Engineer: The target is a DUF5082 domain-containing protein from Thiothrix, or possibly one domain of it: MNEKLQQLLHALAAERDEFRAGMHLLGMEAREEWEKAETQWDKLQTRMRDAGYKLQLETRDEIHDLGEGVDKLQHRLSDKMTDLRTEVVEELHELGEELADLYQKIRARFK

The starting design is an 80-residue minibinder: SLTPEQQEKVAKIEKLGDEKVAEAEAALAAGDKKEVQKILLEFLIEFFEIADGDKTAPSSLLFIFYVESLLQILKKLENQ

Where do they meet?

Analyst: The binder's second and third helices, and the loop between them, lie against target helices. There the target offers nonpolar residues such as Leu9, Met48, Ile63, Leu77 and Met81, among polar ones such as Arg49, Gln56 and Gln74. All structures and binding effects here are computed, and confirming them would take experiments.

Engineer: With the best design so far as the reference, what do Leu44Asp and Glu68Asp do together?

Analyst: Predicted affinity falls sharply. In the reference, binder Leu44 rests against target Thr59 and Ile63, while binder Glu68 touches target Met81 and hydrogen-bonds to the Met1 backbone. The candidate has no reliable pose. Burying a charge at position 44 is a plausible cause, but the swaps are not separated.

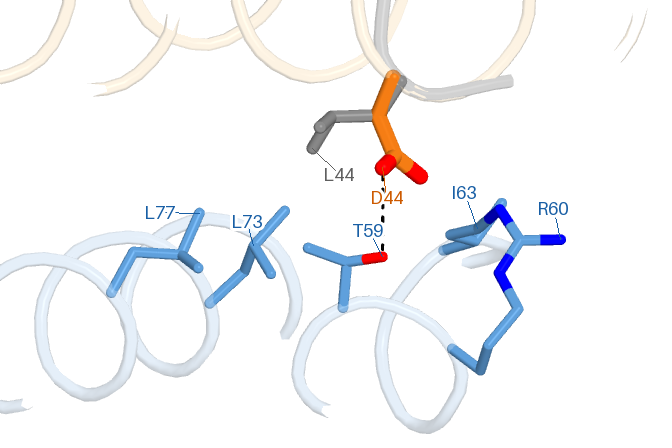
Leu44Asp, with the old side chain gray, the new one orange, and target Thr59, Arg60, Ile63, Leu73 and Leu77 blue. Dashes in these pictures mark polar contacts in a single prediction; the text counts only contacts that most of the models share.

Engineer: What about Thr56Tyr, in the binder's loop?

Analyst: It lowers predicted affinity. Threonine grazes target Arg49, whereas tyrosine finds no lasting partner. Binder Ser60 also loses its hydrogen bond to the Arg49 backbone, so the ring may disturb the loop's surroundings.

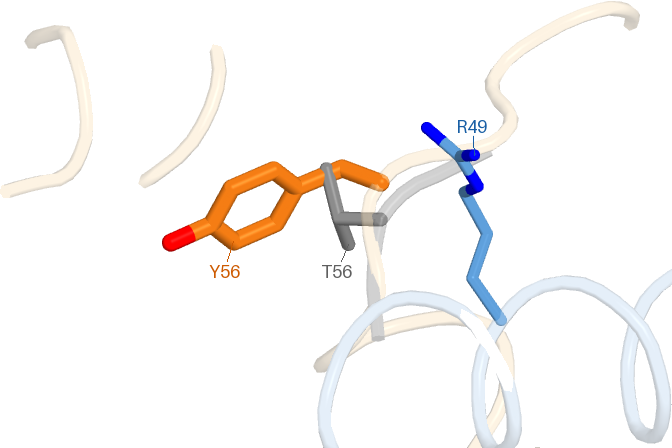
Thr56Tyr beside target Arg49.

Engineer: And Leu74Phe, on the third helix?

Analyst: Predicted affinity falls. Either side chain lies against target Gln74, but with phenylalanine, binder Gln37 and Glu78 lose their hydrogen bonds to that glutamine. The ring probably crowds this polar arrangement.

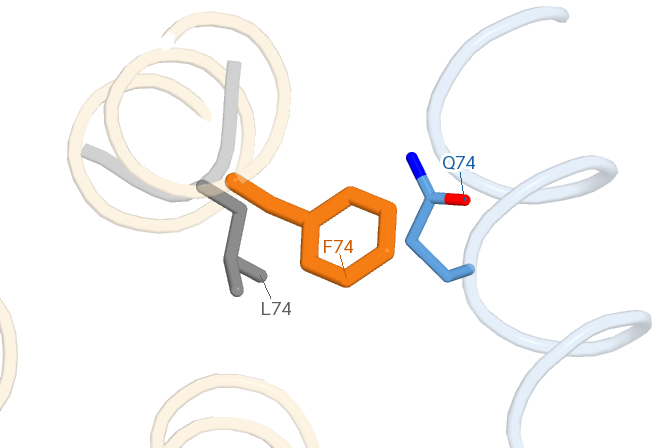
Leu74Phe next to target Gln74.

Engineer: How does Leu71Gln fare?

Analyst: Modelled affinity drops. Leucine covers target Leu77, while glutamine meets target Ser78 and hydrogen-bonds to the Gln74 backbone. That bond apparently fails to repay the lost nonpolar contact, perhaps because an amide must shed water to form it.

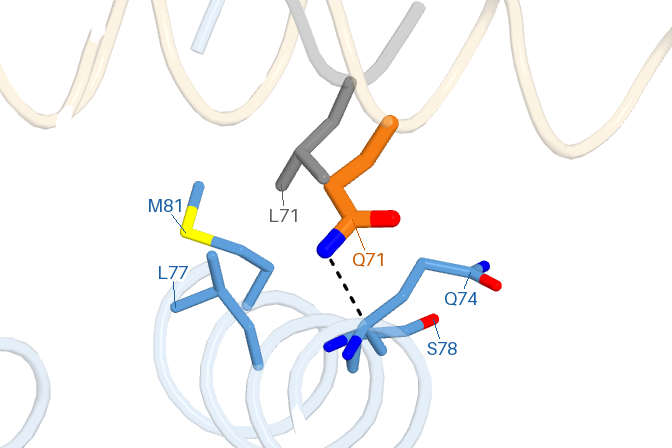
Leu71Gln with target Gln74, Leu77, Ser78 and Met81.

Engineer: What does Leu61Gln do?

Analyst: Predicted affinity holds about level, and the reference stays. Leucine on this part of the third helix touches target Leu9 and Met48; glutamine keeps only Met48. Binder Lys55 also comes near the like-charged target Arg49. Leucine's contact with Leu9 seems to contribute little.

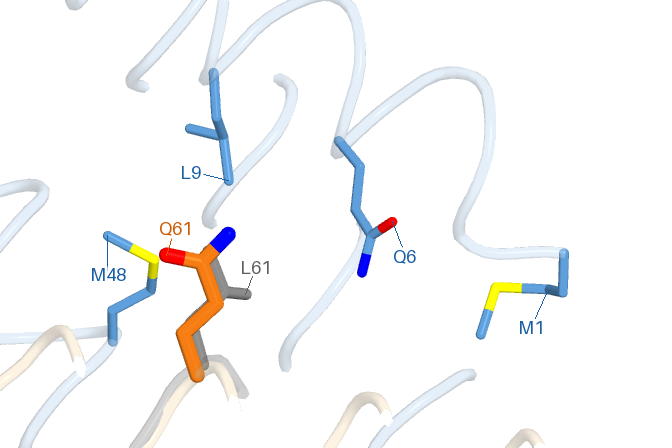
Leu61Gln among target Met1, Gln6, Leu9 and Met48.

Engineer: And Ser59Asn combined with Phe63Glu?

Analyst: There is a large fall in predicted affinity. Binder Ser59 only brushes target Gln56, but binder Phe63 lies across target Leu55, Gln56 and Thr59. The candidate cannot be placed with confidence. Trading a packed ring for a carboxylate looks the likelier culprit, though either swap could contribute.

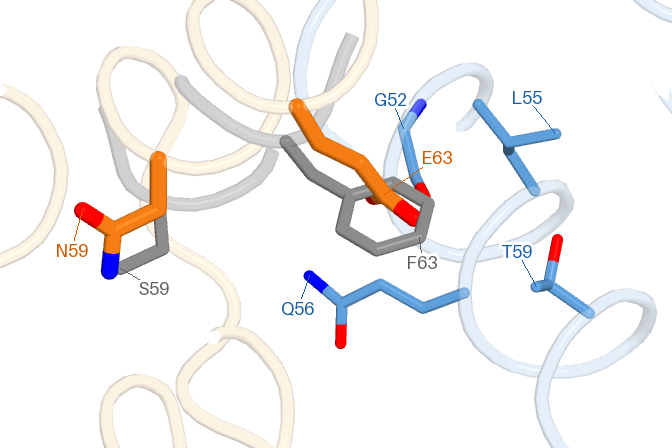
Phe63Glu and Ser59Asn facing target Gly52, Leu55, Gln56 and Thr59.

Engineer: What happens with Leu61Phe?

Analyst: Predicted affinity rises, and this candidate becomes the reference. The ring keeps target Leu9 and Met48 and extends to Leu5 and Gln6. Binder Ile64 gains target Ala51, although binder Ser60 loses its bond to the target's Arg49 backbone. Since glutamine does about as well as leucine here, the likely lesson is that both leave space that a larger ring can fill.

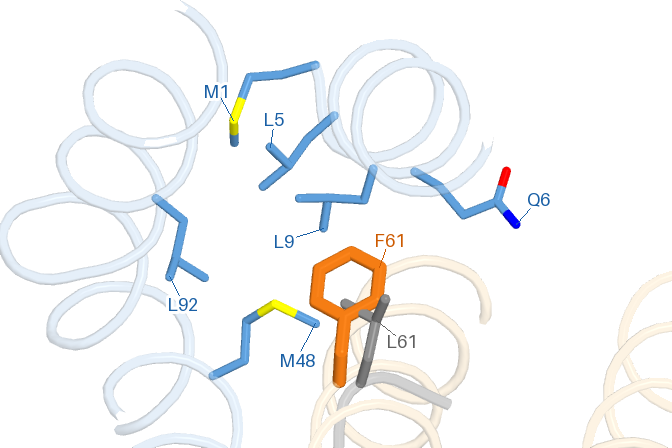
Leu61Phe with target residues including Leu5, Gln6, Leu9 and Met48.

Engineer: On that background, what about Ser60Gly with Glu68Asp?

Analyst: The pair raises predicted affinity, so both join Phe61 in the reference. Serine rests on target Arg49 and Gly52, while glycine just skims target Met48, Gly52 and Gln56. Aspartate keeps the glutamate's current contact with target Met81 and salt bridge to Arg85, but gives up Asn2. Binder Lys55 gains a salt bridge to target Asp50.

Removing a side chain may let the helices settle together, but neither swap can take sole credit. Asp68 being acceptable here also points to Leu44Asp as the earlier trouble, albeit on another background.

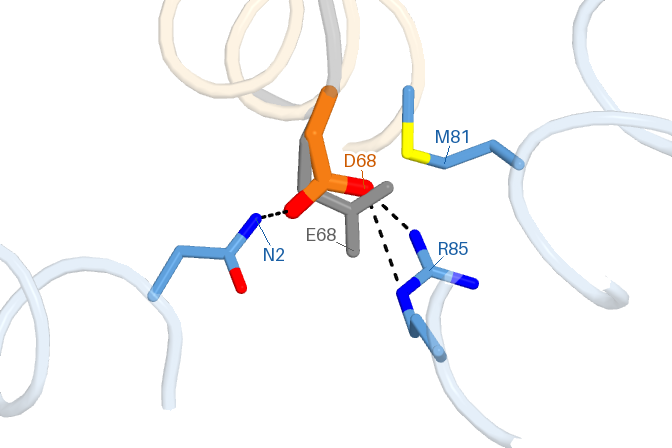
Glu68Asp near target Asn2, Met81 and Arg85.

Engineer: How do Lys33Phe and Gly53Val fare together?

Analyst: Computed affinity falls steeply. Binder Lys33 lightly touches target Asp71 and Gln74, and binder Gly53 grazes target Tyr53. The candidate has no dependable pose, and such faint contacts do not explain why. The loop may need a backbone shape that glycine allows and valine resists.

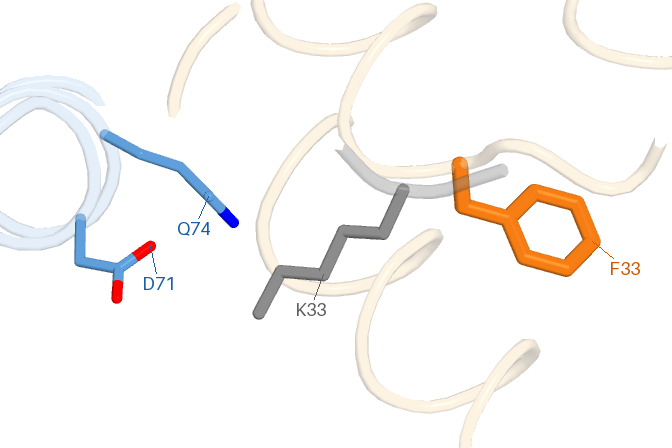
Lys33Phe, laid onto the reference's pose, with target Asp71 and Gln74.

Engineer: And Ile45Leu, on the second helix?

Analyst: Predicted affinity is essentially unchanged, so the swap is not kept. Isoleucine has no stable target contact, while leucine reaches target Ile63. Binder Leu44 and Phe48 already cover that residue, which may leave little to gain.

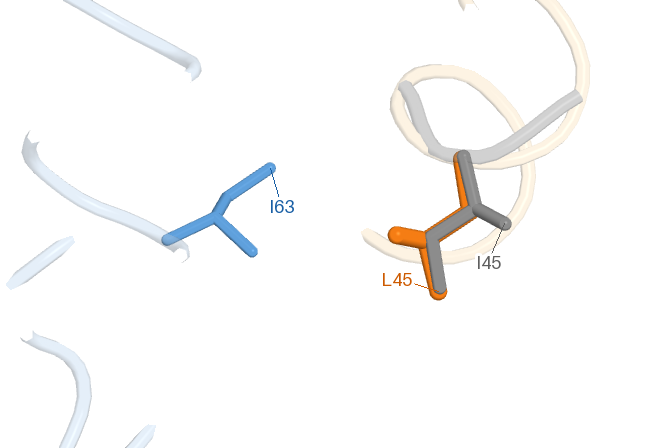
Ile45Leu beside target Ile63.

Engineer: What about Phe48Ser together with Leu74Phe?

Analyst: Predicted affinity goes down. Binder Phe48 spans target Gln56, Thr59, Arg60 and Ile63, and serine holds none of them. Binder Phe74 still meets target Gln74, now joined by binder Leu40, but the hydrogen bonds from binder Gln37 and Glu78 vanish again, as does the Lys55 salt bridge. Leu74Phe is unfavorable alone, so the cost of Phe48Ser remains uncertain.

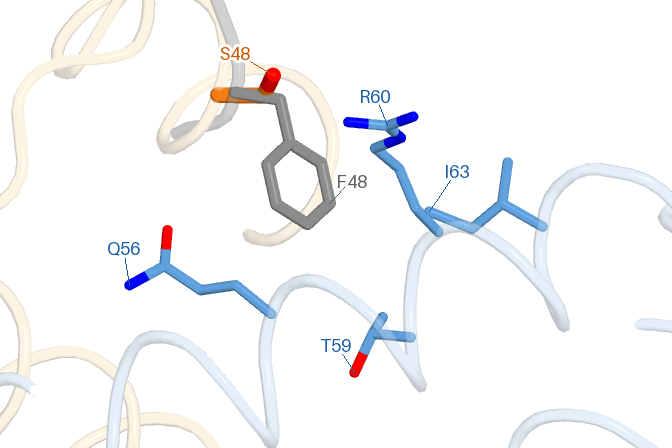
Phe48Ser opposite target Gln56, Thr59, Arg60 and Ile63.

Engineer: What does Val36Ile do?

Analyst: It leaves predicted affinity about where it is, and the reference stands. Neither side chain steadily contacts the target. Elsewhere, binder Phe65 picks up target Glu3, with no evident benefit.

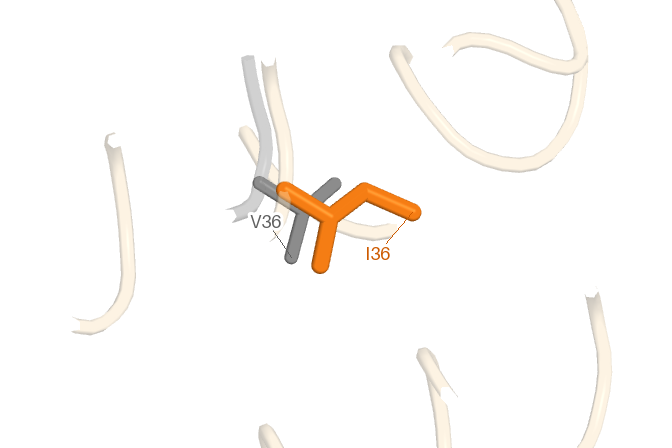
Val36Ile, with no target residue close enough to draw.

Engineer: And Phe63Leu?

Analyst: Predicted affinity falls a long way. Leucine retains target Leu55 and Gln56 but misses Thr59. Binder Lys55 loses its packing against target Arg49 and its bridge to Asp50. New contacts from binder Ile64 to target Leu55, and binder Leu71 to target Met81, do not compensate. This position seems to need the ring's reach and shape as well as its nonpolar character.

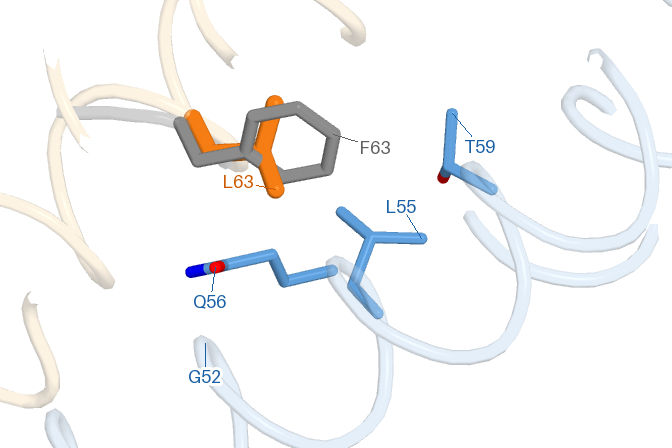
Phe63Leu with target Gly52, Leu55, Gln56 and Thr59.

Engineer: How does Ile64Val compare?

Analyst: Its predicted affinity is lower. Valine, one carbon smaller, keeps target Met81 and Leu84 but loses Ala51 and Gly52, and binder Lys55 again loses its salt bridge. Isoleucine appears just long enough to span both stretches of the target.

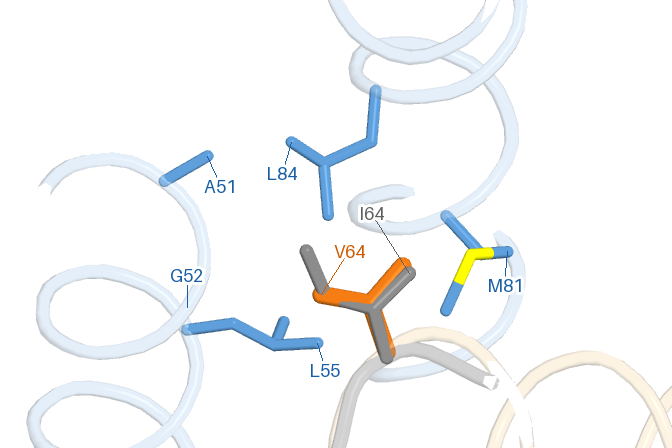
Ile64Val among target Ala51, Gly52, Leu55, Met81 and Leu84.

Engineer: What happens with Lys55Val plus Gly60Gln?

Analyst: Modelled affinity falls. Valine keeps lysine's contacts with target Arg49 and Tyr53 and removes the like-charge pairing with Arg49, but cannot bridge to Asp50. Where glycine makes little contact, glutamine presses on target Arg49 and Gly52 and bonds to the Tyr53 backbone. The lost bridge, the added bulk or both could be responsible.

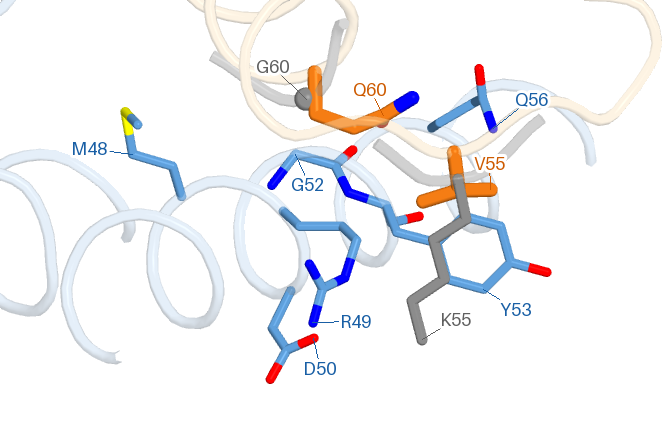
Gly60Gln and Lys55Val with target residues including Arg49, Asp50, Gly52 and Tyr53.

Engineer: And Gln72Lys with Glu78Asp?

Analyst: Predicted affinity hardly moves, and neither is carried forward. Binder Gln72 brushes target Arg85; lysine bonds to the target's Met1 backbone but puts positive charge near Arg85, effects that may cancel. Aspartate preserves the glutamate's hydrogen bond to target Gln74.

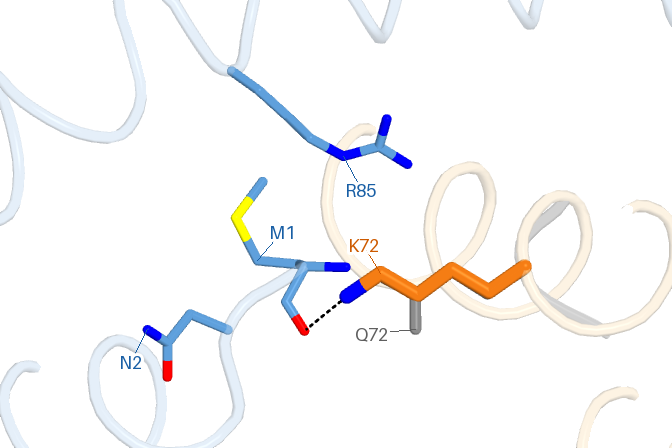
Gln72Lys near target Met1, Asn2 and Arg85.

Engineer: What do Thr56Val and Ala57Ser do?

Analyst: They bring a steep fall in predicted affinity. Valine, like threonine, only skims target Arg49. Alanine sits against target Gln45, Met48 and Arg49, while serine adds a hydrogen bond to Gln45 and loses Arg49. These modest changes hardly explain so large an effect. Threonine often caps a helix and alanine favors one, so the start of the third helix may suffer.

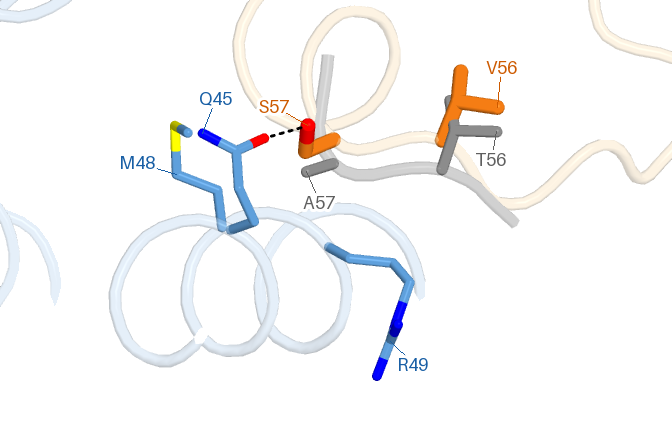
Ala57Ser and Thr56Val beside target Gln45, Met48 and Arg49.

Engineer: What about Thr56Trp?

Analyst: Predicted affinity drops sharply. Both residues merely graze target Arg49, so the contacts offer no explanation. Every candidate replacing this threonine fares worse, which fits a role in shaping the binder itself.

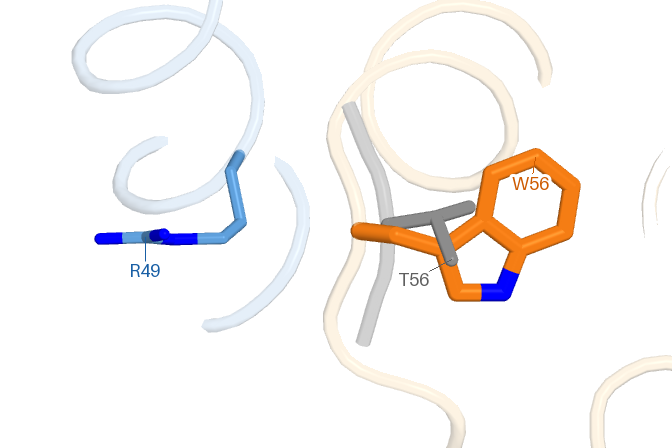
Thr56Trp next to target Arg49.

Engineer: And Gly60Asn?

Analyst: Predicted affinity falls. In place of glycine's light touch, asparagine lies against target Arg49, Gly52 and Tyr53, with hydrogen bonds to Gln56 and the Tyr53 backbone. Yet binder Lys55 loses its packing against target Arg49 and its bridge to Asp50. That bridge is also absent with serine at position 60, suggesting that a side chain here hinders the loop's approach.

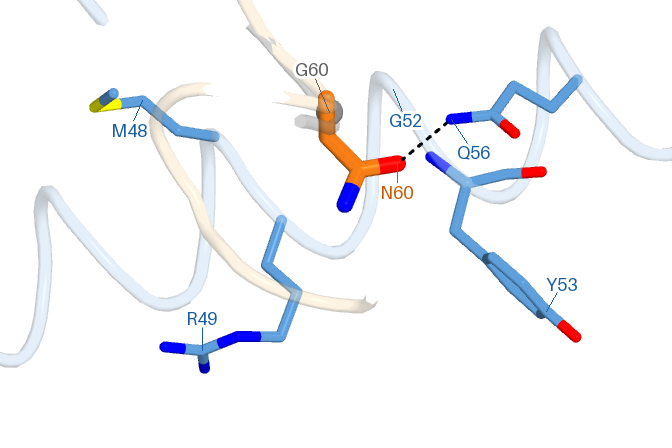
Gly60Asn facing target Met48, Arg49, Gly52, Tyr53 and Gln56.

Engineer: Which candidate ranks highest overall?

Analyst: The one carrying Leu61Phe, Ser60Gly and Glu68Asp. Its predicted affinity is far above the start's, and its interface is confidently modelled. Its sequence is: SLTPEQQEKVAKIEKLGDEKVAEAEAALAAGDKKEVQKILLEFLIEFFEIADGDKTAPSGFLFIFYVDSLLQILKKLENQ

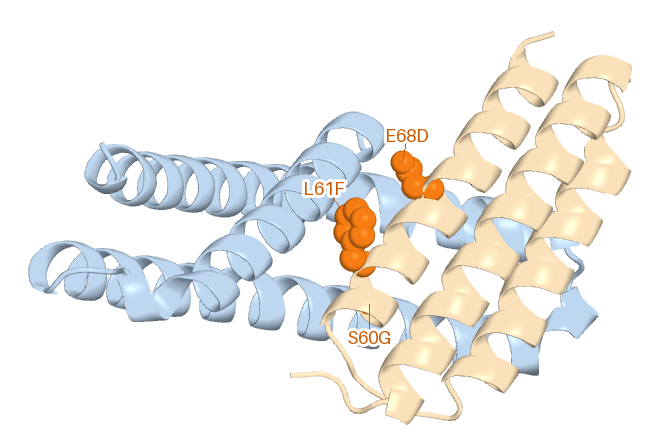
The final complex, with the target pale blue, the binder pale orange and the side chains that differ from the start as orange spheres.

Engineer: So what does this target want from a binder?

Analyst: The predictions favor a well-filled nonpolar face on the binder's third helix: Phe61 against target Leu5, Leu9 and Met48, Phe63 reaching target Thr59, Ile64 spanning target Ala51 and Met81, and Leu71 on target Leu77. On the second helix they favor keeping Leu44 and Phe48, though that evidence comes from paired swaps.

Around this core, they favor glycine at binder position 60 and a loop region that retains Gly53, Thr56 and Ala57, with Thr56 the best supported of those three. The preferred design pairs binder Lys55 with target Asp50 and binder Asp68 with target Arg85, while binder Gln37 and Glu78 hydrogen-bond to target Gln74.

The predictions disfavor charges in the core, smaller side chains at binder positions 63 and 64, and added bulk at 56, 60 or 74. An extra hydrogen bond is not expected to help when it displaces nonpolar packing or a salt bridge.